Substitutions in a minibinder against a Clostridium GyrI-like domain-containing protein

Target sequence: MYNKSEKKKEWVTNPFSITGQIQLKKVEEFQVVYIRHTGNYTSLAKEYARLMENLFRAAAKQKLLKADENQVLAMYHDNPEFGKEEQFRTSLCITVPKSCTAKEDGILGVMTIEGGLYNFRFFS

Starting binder, 71 residues: MDIEIKFKSEPGKVKMPDGSTRPAELLRIKYRDDDDPDSSEEFFVLFINLDDGFLNPISVSSPEAAKRLLQ

Predicted starting complex, target first:
Amino acid sequence: MYNKSEKKKEWVTNPFSITGQIQLKKVEEFQVVYIRHTGNYTSLAKEYARLMENLFRAAAKQKLLKADENQVLAMYHDNPEFGKEEQFRTSLCITVPKSCTAKEDGILGVMTIEGGLYNFRFFS
Amino acid sequence: MDIEIKFKSEPGKVKMPDGSTRPAELLRIKYRDDDDPDSSEEFFVLFINLDDGFLNPISVSSPEAAKRLLQ
């Protein structure tokens, strides 16, 4: 982001997200659109392709898909050490480019991630 | 308004920064907006299956970038 001399041919977002342990990182405020799944992670694994199709299709209808400006995230809102697996909440997200305006509809939620110093993790 | 989106997935493995290898799946999304017949975009999302059952979706810039992550 701060270095314009780098080529944009290869990049990977969030390569350090392993088992929910995440490094401390400073993040500027950003917005996402999302689809939420409730259920255990086995059921999420069976459904994620369909959820991603719905997520991308709804985002495309809002003209939110811009080359090199969208990143995909999974947010895990529950602590997997506690609680009932069938109630775990996962949000599959696409970041909203700063040039775009997102709105909630019957499919997409909209969520703003406040800027700051965060421990990146799979749940909030 | 006609928007065409096609999805295709392919399995693989990813070498993680700690040196371990994880199962993964590359999801390719092709997008075209009929209101702009010259528009054509592809998005690549690499899903990494972690040991605890979490799925970690990672955006990649191209199939070439994904292949370098995939073993």

The binder lays a four-stranded sheet against the target. Its first three strands meet a helix bearing target Y48, M52, F56 and A60, and the loop that follows. Its fourth strand runs beside target strand residues V72 to Y76 and reaches target Y41. All structures and changes in binding described here are computed predictions, not measurements.

Each variant is compared with the reference, the best design so far, which is initially the starting binder.

1. Problem: Binder Y31, in the second strand, rests against target A60 and L65. What does Y31L do? Solution: Predicted binding is weaker, and Y31 stays. The variant has no reliable pose, so its contacts are unknown. Leucine may be too short to cover the nonpolar patch that the ring reaches.

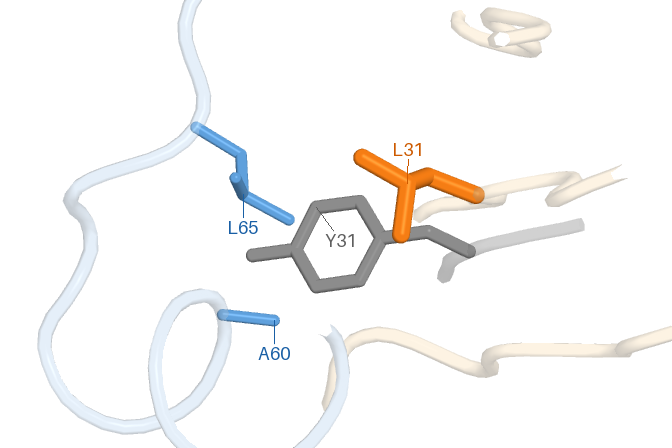
Y31L is shown with the old side chain in gray, the new one in orange, and target A60 and L65 in blue. Each close-up shows one of several predicted models, with close polar atoms joined by dashes; only those that persist from model to model count as bonds in the text.

2. Problem: Binder I58, in the fourth strand, only grazes target N14 and P15. How does I58A fare? Solution: The calculation disfavors it, so I58 remains. Alanine makes no consistent contact and the binder shifts, losing its E25 hydrogen bond to target Y48 and its P57 packing against target L73. A branched side chain probably supports this strand better than alanine does.

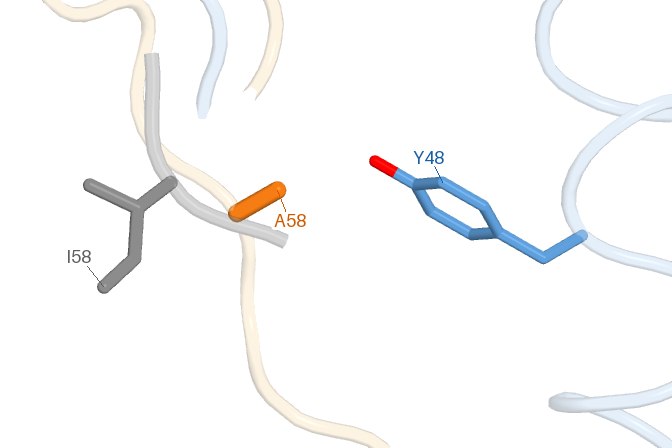
I58A is shown with target Y48, the old binder overlaid on the new pose.

3. Problem: Binder G53, in the fourth strand, makes marginal contact with target Y41. What follows from G53F? Solution: The substitution is expected to hurt and is dropped. No dependable pose emerges. The position may lack room for a ring, or need a backbone shape that glycine adopts more easily.

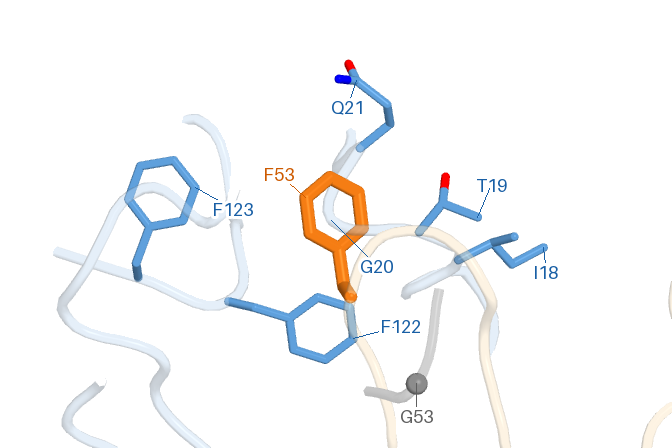
G53F is overlaid on the reference pose, with target I18 to Q21, F122 and F123.

4. Problem: Binder F7, in the first strand, lies against E53 and F56 of the target helix. What is the effect of F7Y? Solution: It is predicted to be deleterious, and F7 is retained. The variant cannot be placed with confidence. Tyrosine adds only a hydroxyl, which may be costly to bury without a hydrogen-bond partner.

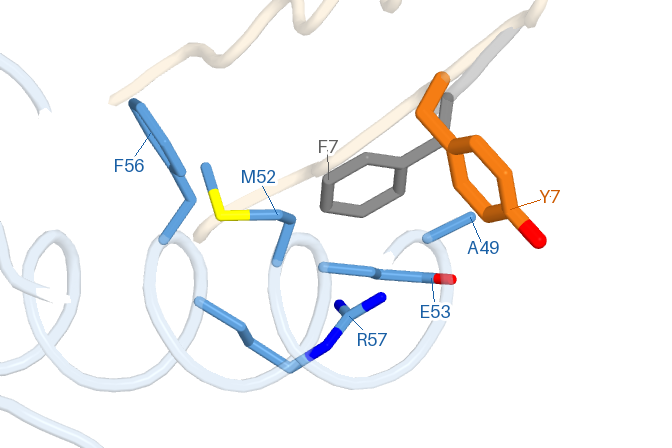
F7Y appears beside target A49, M52, E53, F56 and R57.

5. Problem: Binder R22 has no consistent target contact, while binder I29 meets target F56, binder G53 grazes target Y41, and binder N56 hydrogen-bonds to the backbone of target S17. How does R22I/I29A/G53N/N56L compare? Solution: Predicted binding is far weaker, and the set is discarded. There is no trustworthy pose. Reduced packing on target F56 and loss of the glycine are plausible causes, but no substitution can be singled out.

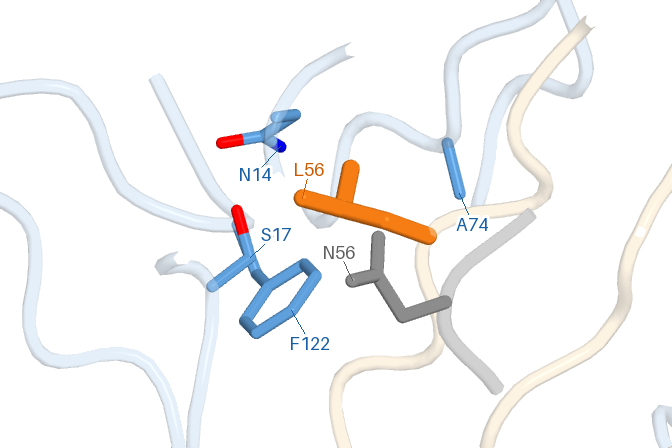
N56L is overlaid on the reference pose, with target N14, S17, A74 and F122.

6. Problem: Binder loop residue D52 brushes target Y41, and binder F54, in the fourth strand, sits against target Y41, Y76 and P80. What does D52M/F54L do? Solution: The pair is predicted to be neutral and is not kept. In a shifted pose, leucine contacts target Y41 and Y76, methionine takes over target P80, and binder I58 reaches target F123. The packing seems redistributed with little net gain.

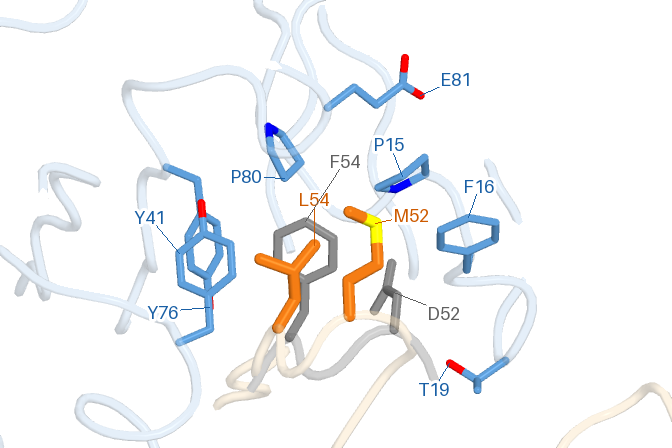
D52M/F54L is shown with target residues including Y41, Y76 and P80.

7. Problem: Binder S59, in the fourth strand, hydrogen-bonds to the backbone of target V72. What happens with S59N? Solution: Predicted binding is stronger, and this variant becomes the reference. Asparagine keeps that bond, adds backbone hydrogen bonding with target T13, and lies against target T13, Q71 and V72. Binder P17 also gains contact with target I18. The longer polar side chain probably covers more surface while still satisfying the target backbone.

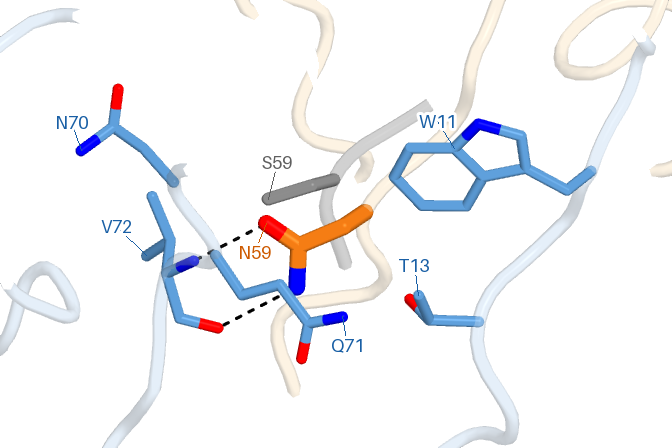
S59N is shown with target W11, T13, N70, Q71 and V72.

8. Problem: Binder loop residue S61 contacts target E10 and W11, hydrogen-bonding to the latter's backbone through both its own backbone and its hydroxyl. How does S61P fare? Solution: It is inferior by the score, so serine stays. Proline holds no lasting contact and the pose moves, although binder L69 gains target I18. Proline has neither a backbone NH nor a hydroxyl, which likely explains the loss.

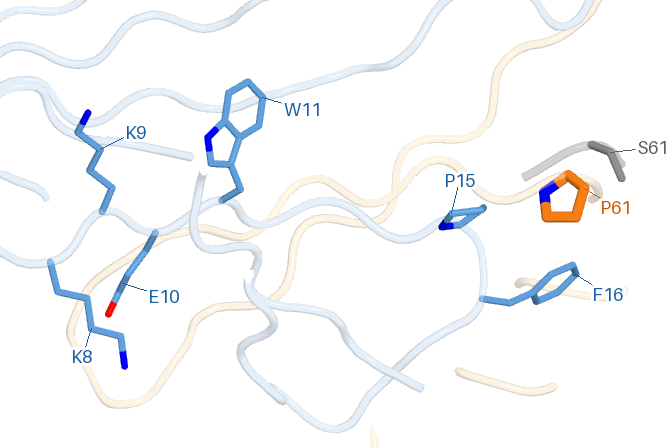
S61P appears with target K8 to W11, P15 and F16.

9. Problem: Binder F47, in the third strand, presses against target Y48 and M52. What is the effect of F47W? Solution: The calculation strongly disfavors it, and F47 remains. Tryptophan touches target Y48 but loses target M52. The larger ring probably cannot settle against the helix as phenylalanine does.

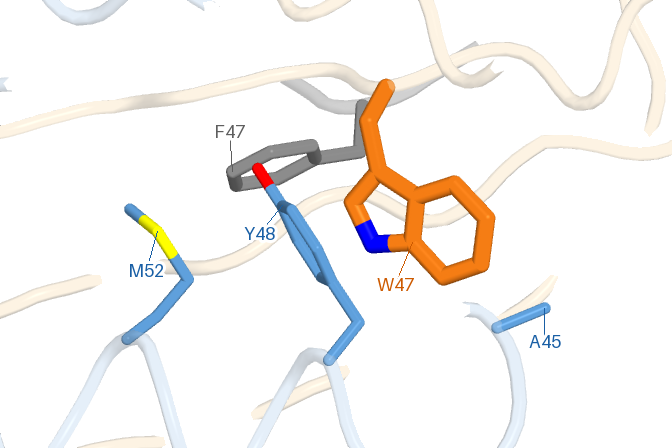
F47W is shown beside target A45, Y48 and M52.

10. Problem: Binder N49, in the third strand, has no consistent target contact, and binder N56 now only skims target P15, F16 and S17. What does N49H/N56E do? Solution: The pair is expected to help and enters the reference. Histidine packs against target Y48 and hydrogen-bonds to it, while glutamate has no stable partner. The histidine contact is a plausible reason, but neither substitution is tested alone.

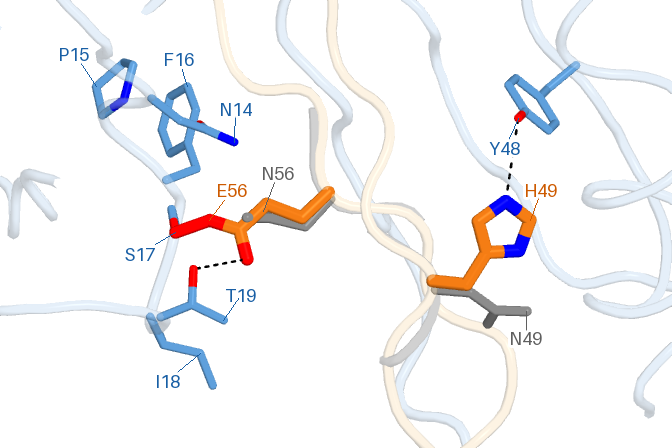
N49H/N56E is shown with target N14 to T19 and Y48.

11. Problem: Binder L50, in the third strand, makes no lasting target contact. How does L50F compare? Solution: Predicted binding is about the same, and L50 stays. The ring just reaches target R121, while binder M16 and P17 gain contacts with target R121 and Q21, respectively. These contacts with flexible polar side chains may be worth little.

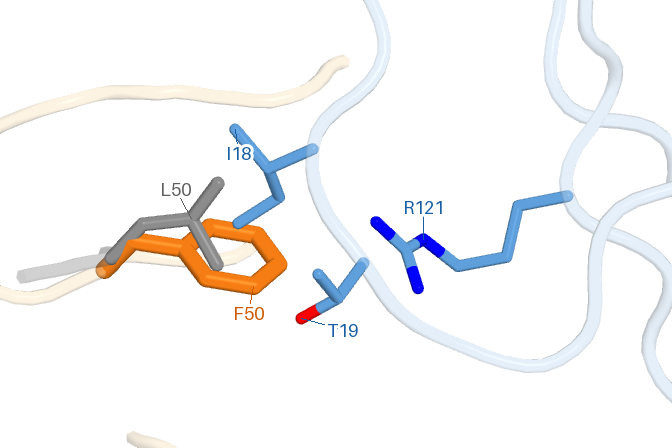
L50F appears with target I18, T19 and R121.

12. Problem: Binder I3, in the first strand, rests on target A60. What follows from I3L? Solution: The score is essentially level, leaving the reference unchanged. Leucine contacts target A60 and K61. Similar aliphatic side chains appear interchangeable at this end of the helix.

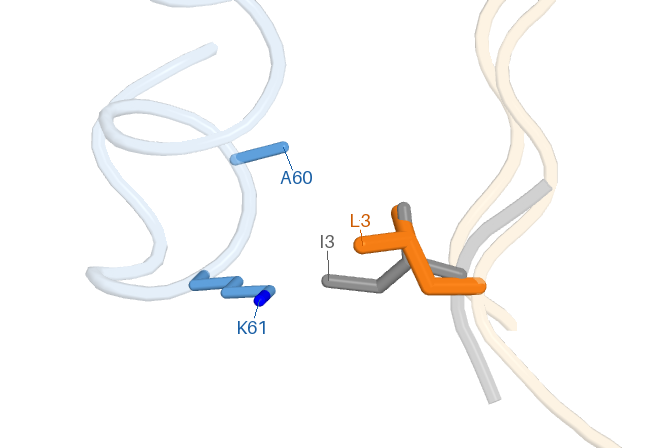
I3L is shown beside target A60 and K61.

13. Problem: Binder F54 contacts target Y41, Y76 and P80, while A65, in the binder's helix, has no regular target partner. What does F54L/A65S do? Solution: It is predicted to be neutral and is set aside. Leucine keeps the target tyrosines, serine finds no partner, and binder H49 loses its hydrogen bond to target Y48. As in variant 6, a ring at binder position 54 seems dispensable.

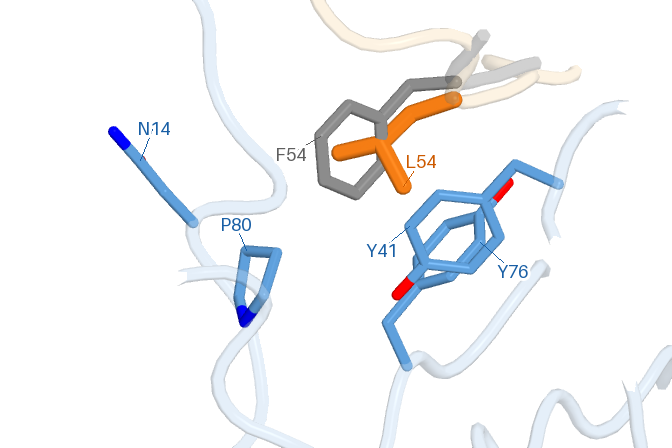
F54L is shown with target N14, Y41, Y76 and P80.

14. Problem: Binder V45, in the third strand, sits against target V72. How does V45M fare? Solution: Weaker binding is predicted, so valine stays. Methionine reaches target M52 and F56 as well as V72, and binder F7 gains target M52, but binder H49 loses its bond to target Y48. That loss is tolerated in variant 13, so the contacts do not explain the result. Crowding or the cost of ordering a flexible side chain may contribute.

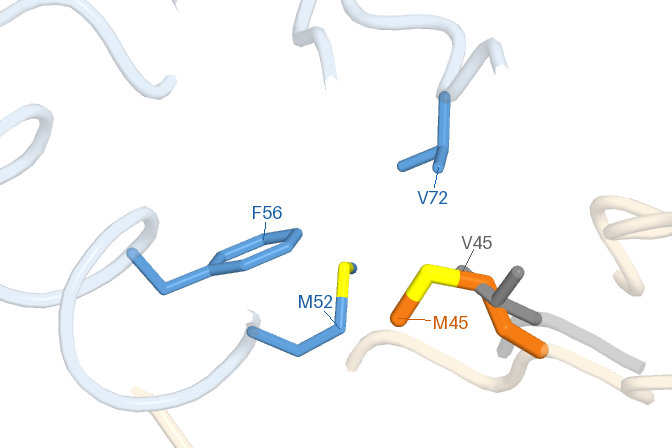
V45M appears with target M52, F56 and V72.

15. Problem: Binder I3 still rests on target A60. What is the effect of I3T? Solution: The calculation has no clear preference, and the reference stands. Threonine only brushes target A60 and K63, while binder L27 gains target A49 and binder N59 hydrogen-bonds to target Q71. Either the isoleucine contributes little or these gains offset its removal.

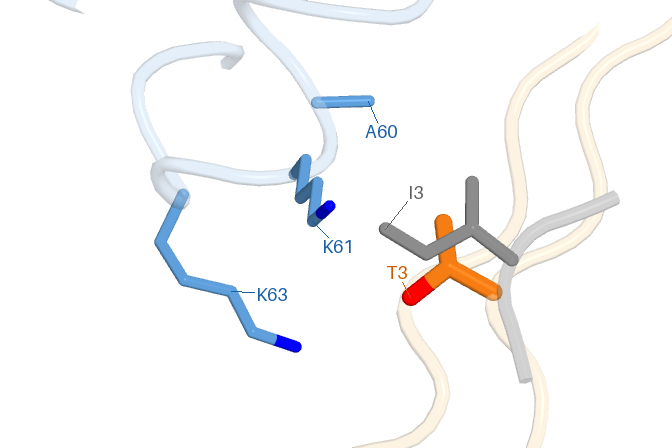
I3T is shown with target A60, K61 and K63.

16. Problem: E64 and R68, in the binder's helix, have no consistent contact with the target. What does E64Q/R68K do? Solution: It is expected neither to help nor to hurt, and is not carried forward. Neither new side chain engages the target, which probably explains why even removing a charge matters little.

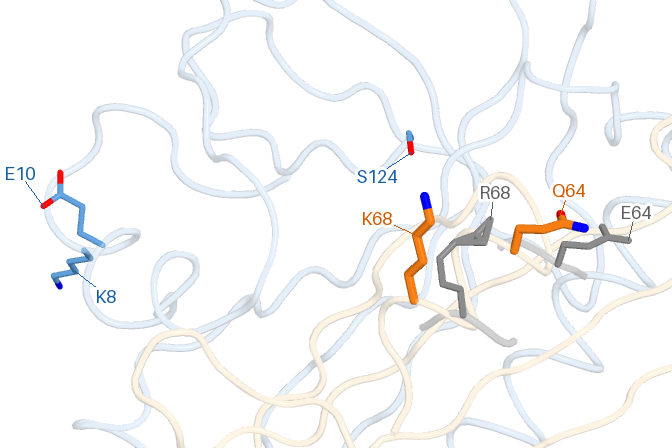
E64Q/R68K is shown with target K8, E10 and S124.

17. Problem: Binder F54 lies against target Y41, Y76 and P80. How does F54R compare? Solution: It is favored by the calculation and becomes the reference. Arginine packs against target Y41 and Y76. The pose shifts, with binder N59 gaining a hydrogen bond to target Q71 and binder H49 losing its bond to target Y48. Leucine meets the same tyrosines in variants 6 and 13 without a gain, so attraction between the positive charge and the aromatic rings is a reasonable inference.

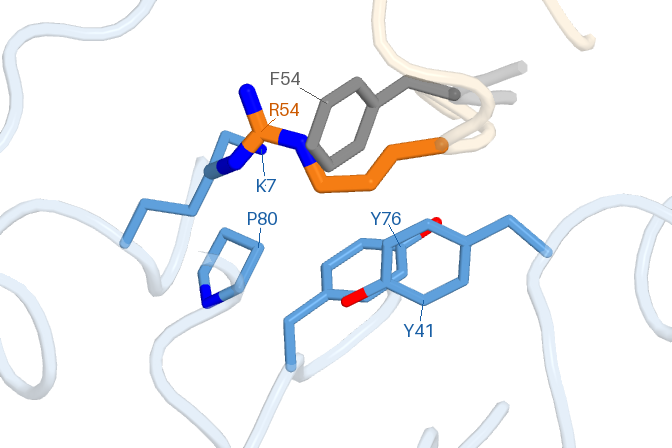
F54R appears with target K7, Y41, Y76 and P80.

18. Problem: In the current reference, binder loop residues M1 and S61 both lack stable target contacts. What follows from M1E/S61P? Solution: Predicted binding is little changed, and the pair is not adopted. The pose moves, but neither new residue engages the target. Unlike in variant 8, serine has no interface hydrogen bonds to lose, which may be why proline is tolerated, though an offset from M1E cannot be excluded.

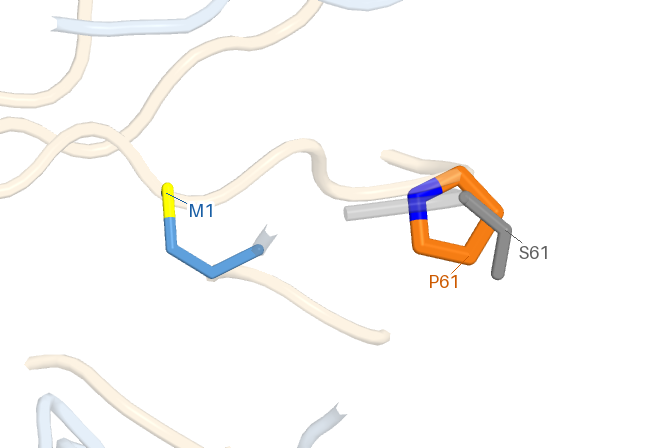
S61P is shown with the target's M1.

19. Problem: Binder I3 contacts target A60 and binder I58 contacts target F123, while binder E4 and E41, in the first and third strands, have no lasting target partners. What does I3Y/E4D/E41I/I58V do? Solution: The set is predicted to be beneficial and becomes the reference. Tyrosine covers target A60 and K61, the new isoleucine meets target K66 and A67, valine retains target F123, and aspartate remains unengaged. Binder D38 loses a backbone hydrogen bond with target A67, and binder S40 loses its packing there. Broader packing at the target's helix end and loop may outweigh these losses, but the credit cannot be divided.

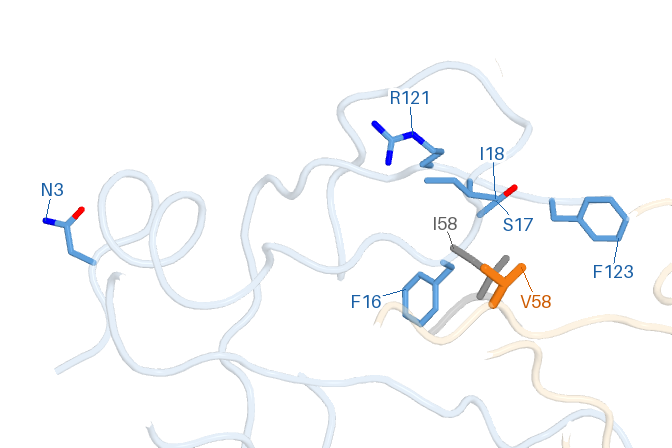
I58V is shown with target residues including F16, I18, R121 and F123.

The best design overall is variant 19, which carries I3Y/E4D/E41I/N49H/F54R/N56E/I58V/S59N. Its predicted binding is far stronger than that of the starting binder, and its interface is modelled with confidence.

Final sequence: MDYDIKFKSEPGKVKMPDGSTRPAELLRIKYRDDDDPDSSIEFFVLFIHLDDGRLEPVNVSSPEAAKRLLQ

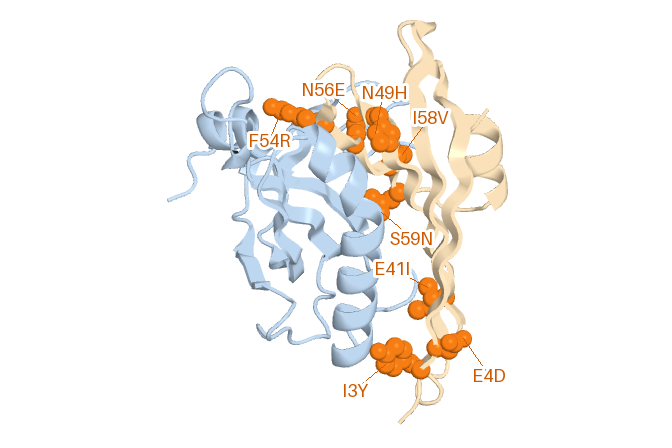
The whole final complex is shown with the target in pale blue, the binder in pale orange, and side chains that differ from the start as orange spheres.

Against this target, the predictions favor a closely fitted, largely nonpolar sheet face over target Y48, M52, F56, A60, L65 and V72. Binder I5, F7, L27, I29, Y31, F43, V45 and F47 supply it, flanked by a hydrogen bond from binder E25 to target Y48 and a salt bridge from binder D33 to target K63. Where tested singly, this face prefers phenylalanine at 7 and 47, tyrosine at 31 and compact valine at 45.

Along the binder's fourth strand, L55 and P57 lie against the target strand. Here the calculation favors glycine over phenylalanine at 53, arginine at 54 against the target tyrosines, a branched side chain at 58, and asparagine at 59 to bond with target Q71 and V72. Binder position 3 accepts varied side chains, and binder Y3, I41 and H49 are supported only as parts of combined substitutions.

The predictions argue against adding bulk or a hydroxyl to the central face, above all tryptophan at 47, against trimming binder Y31 to leucine or I58 to alanine, and against proline where a loop residue hydrogen-bonds to the target. Extra contacts alone are no assurance of stronger predicted binding.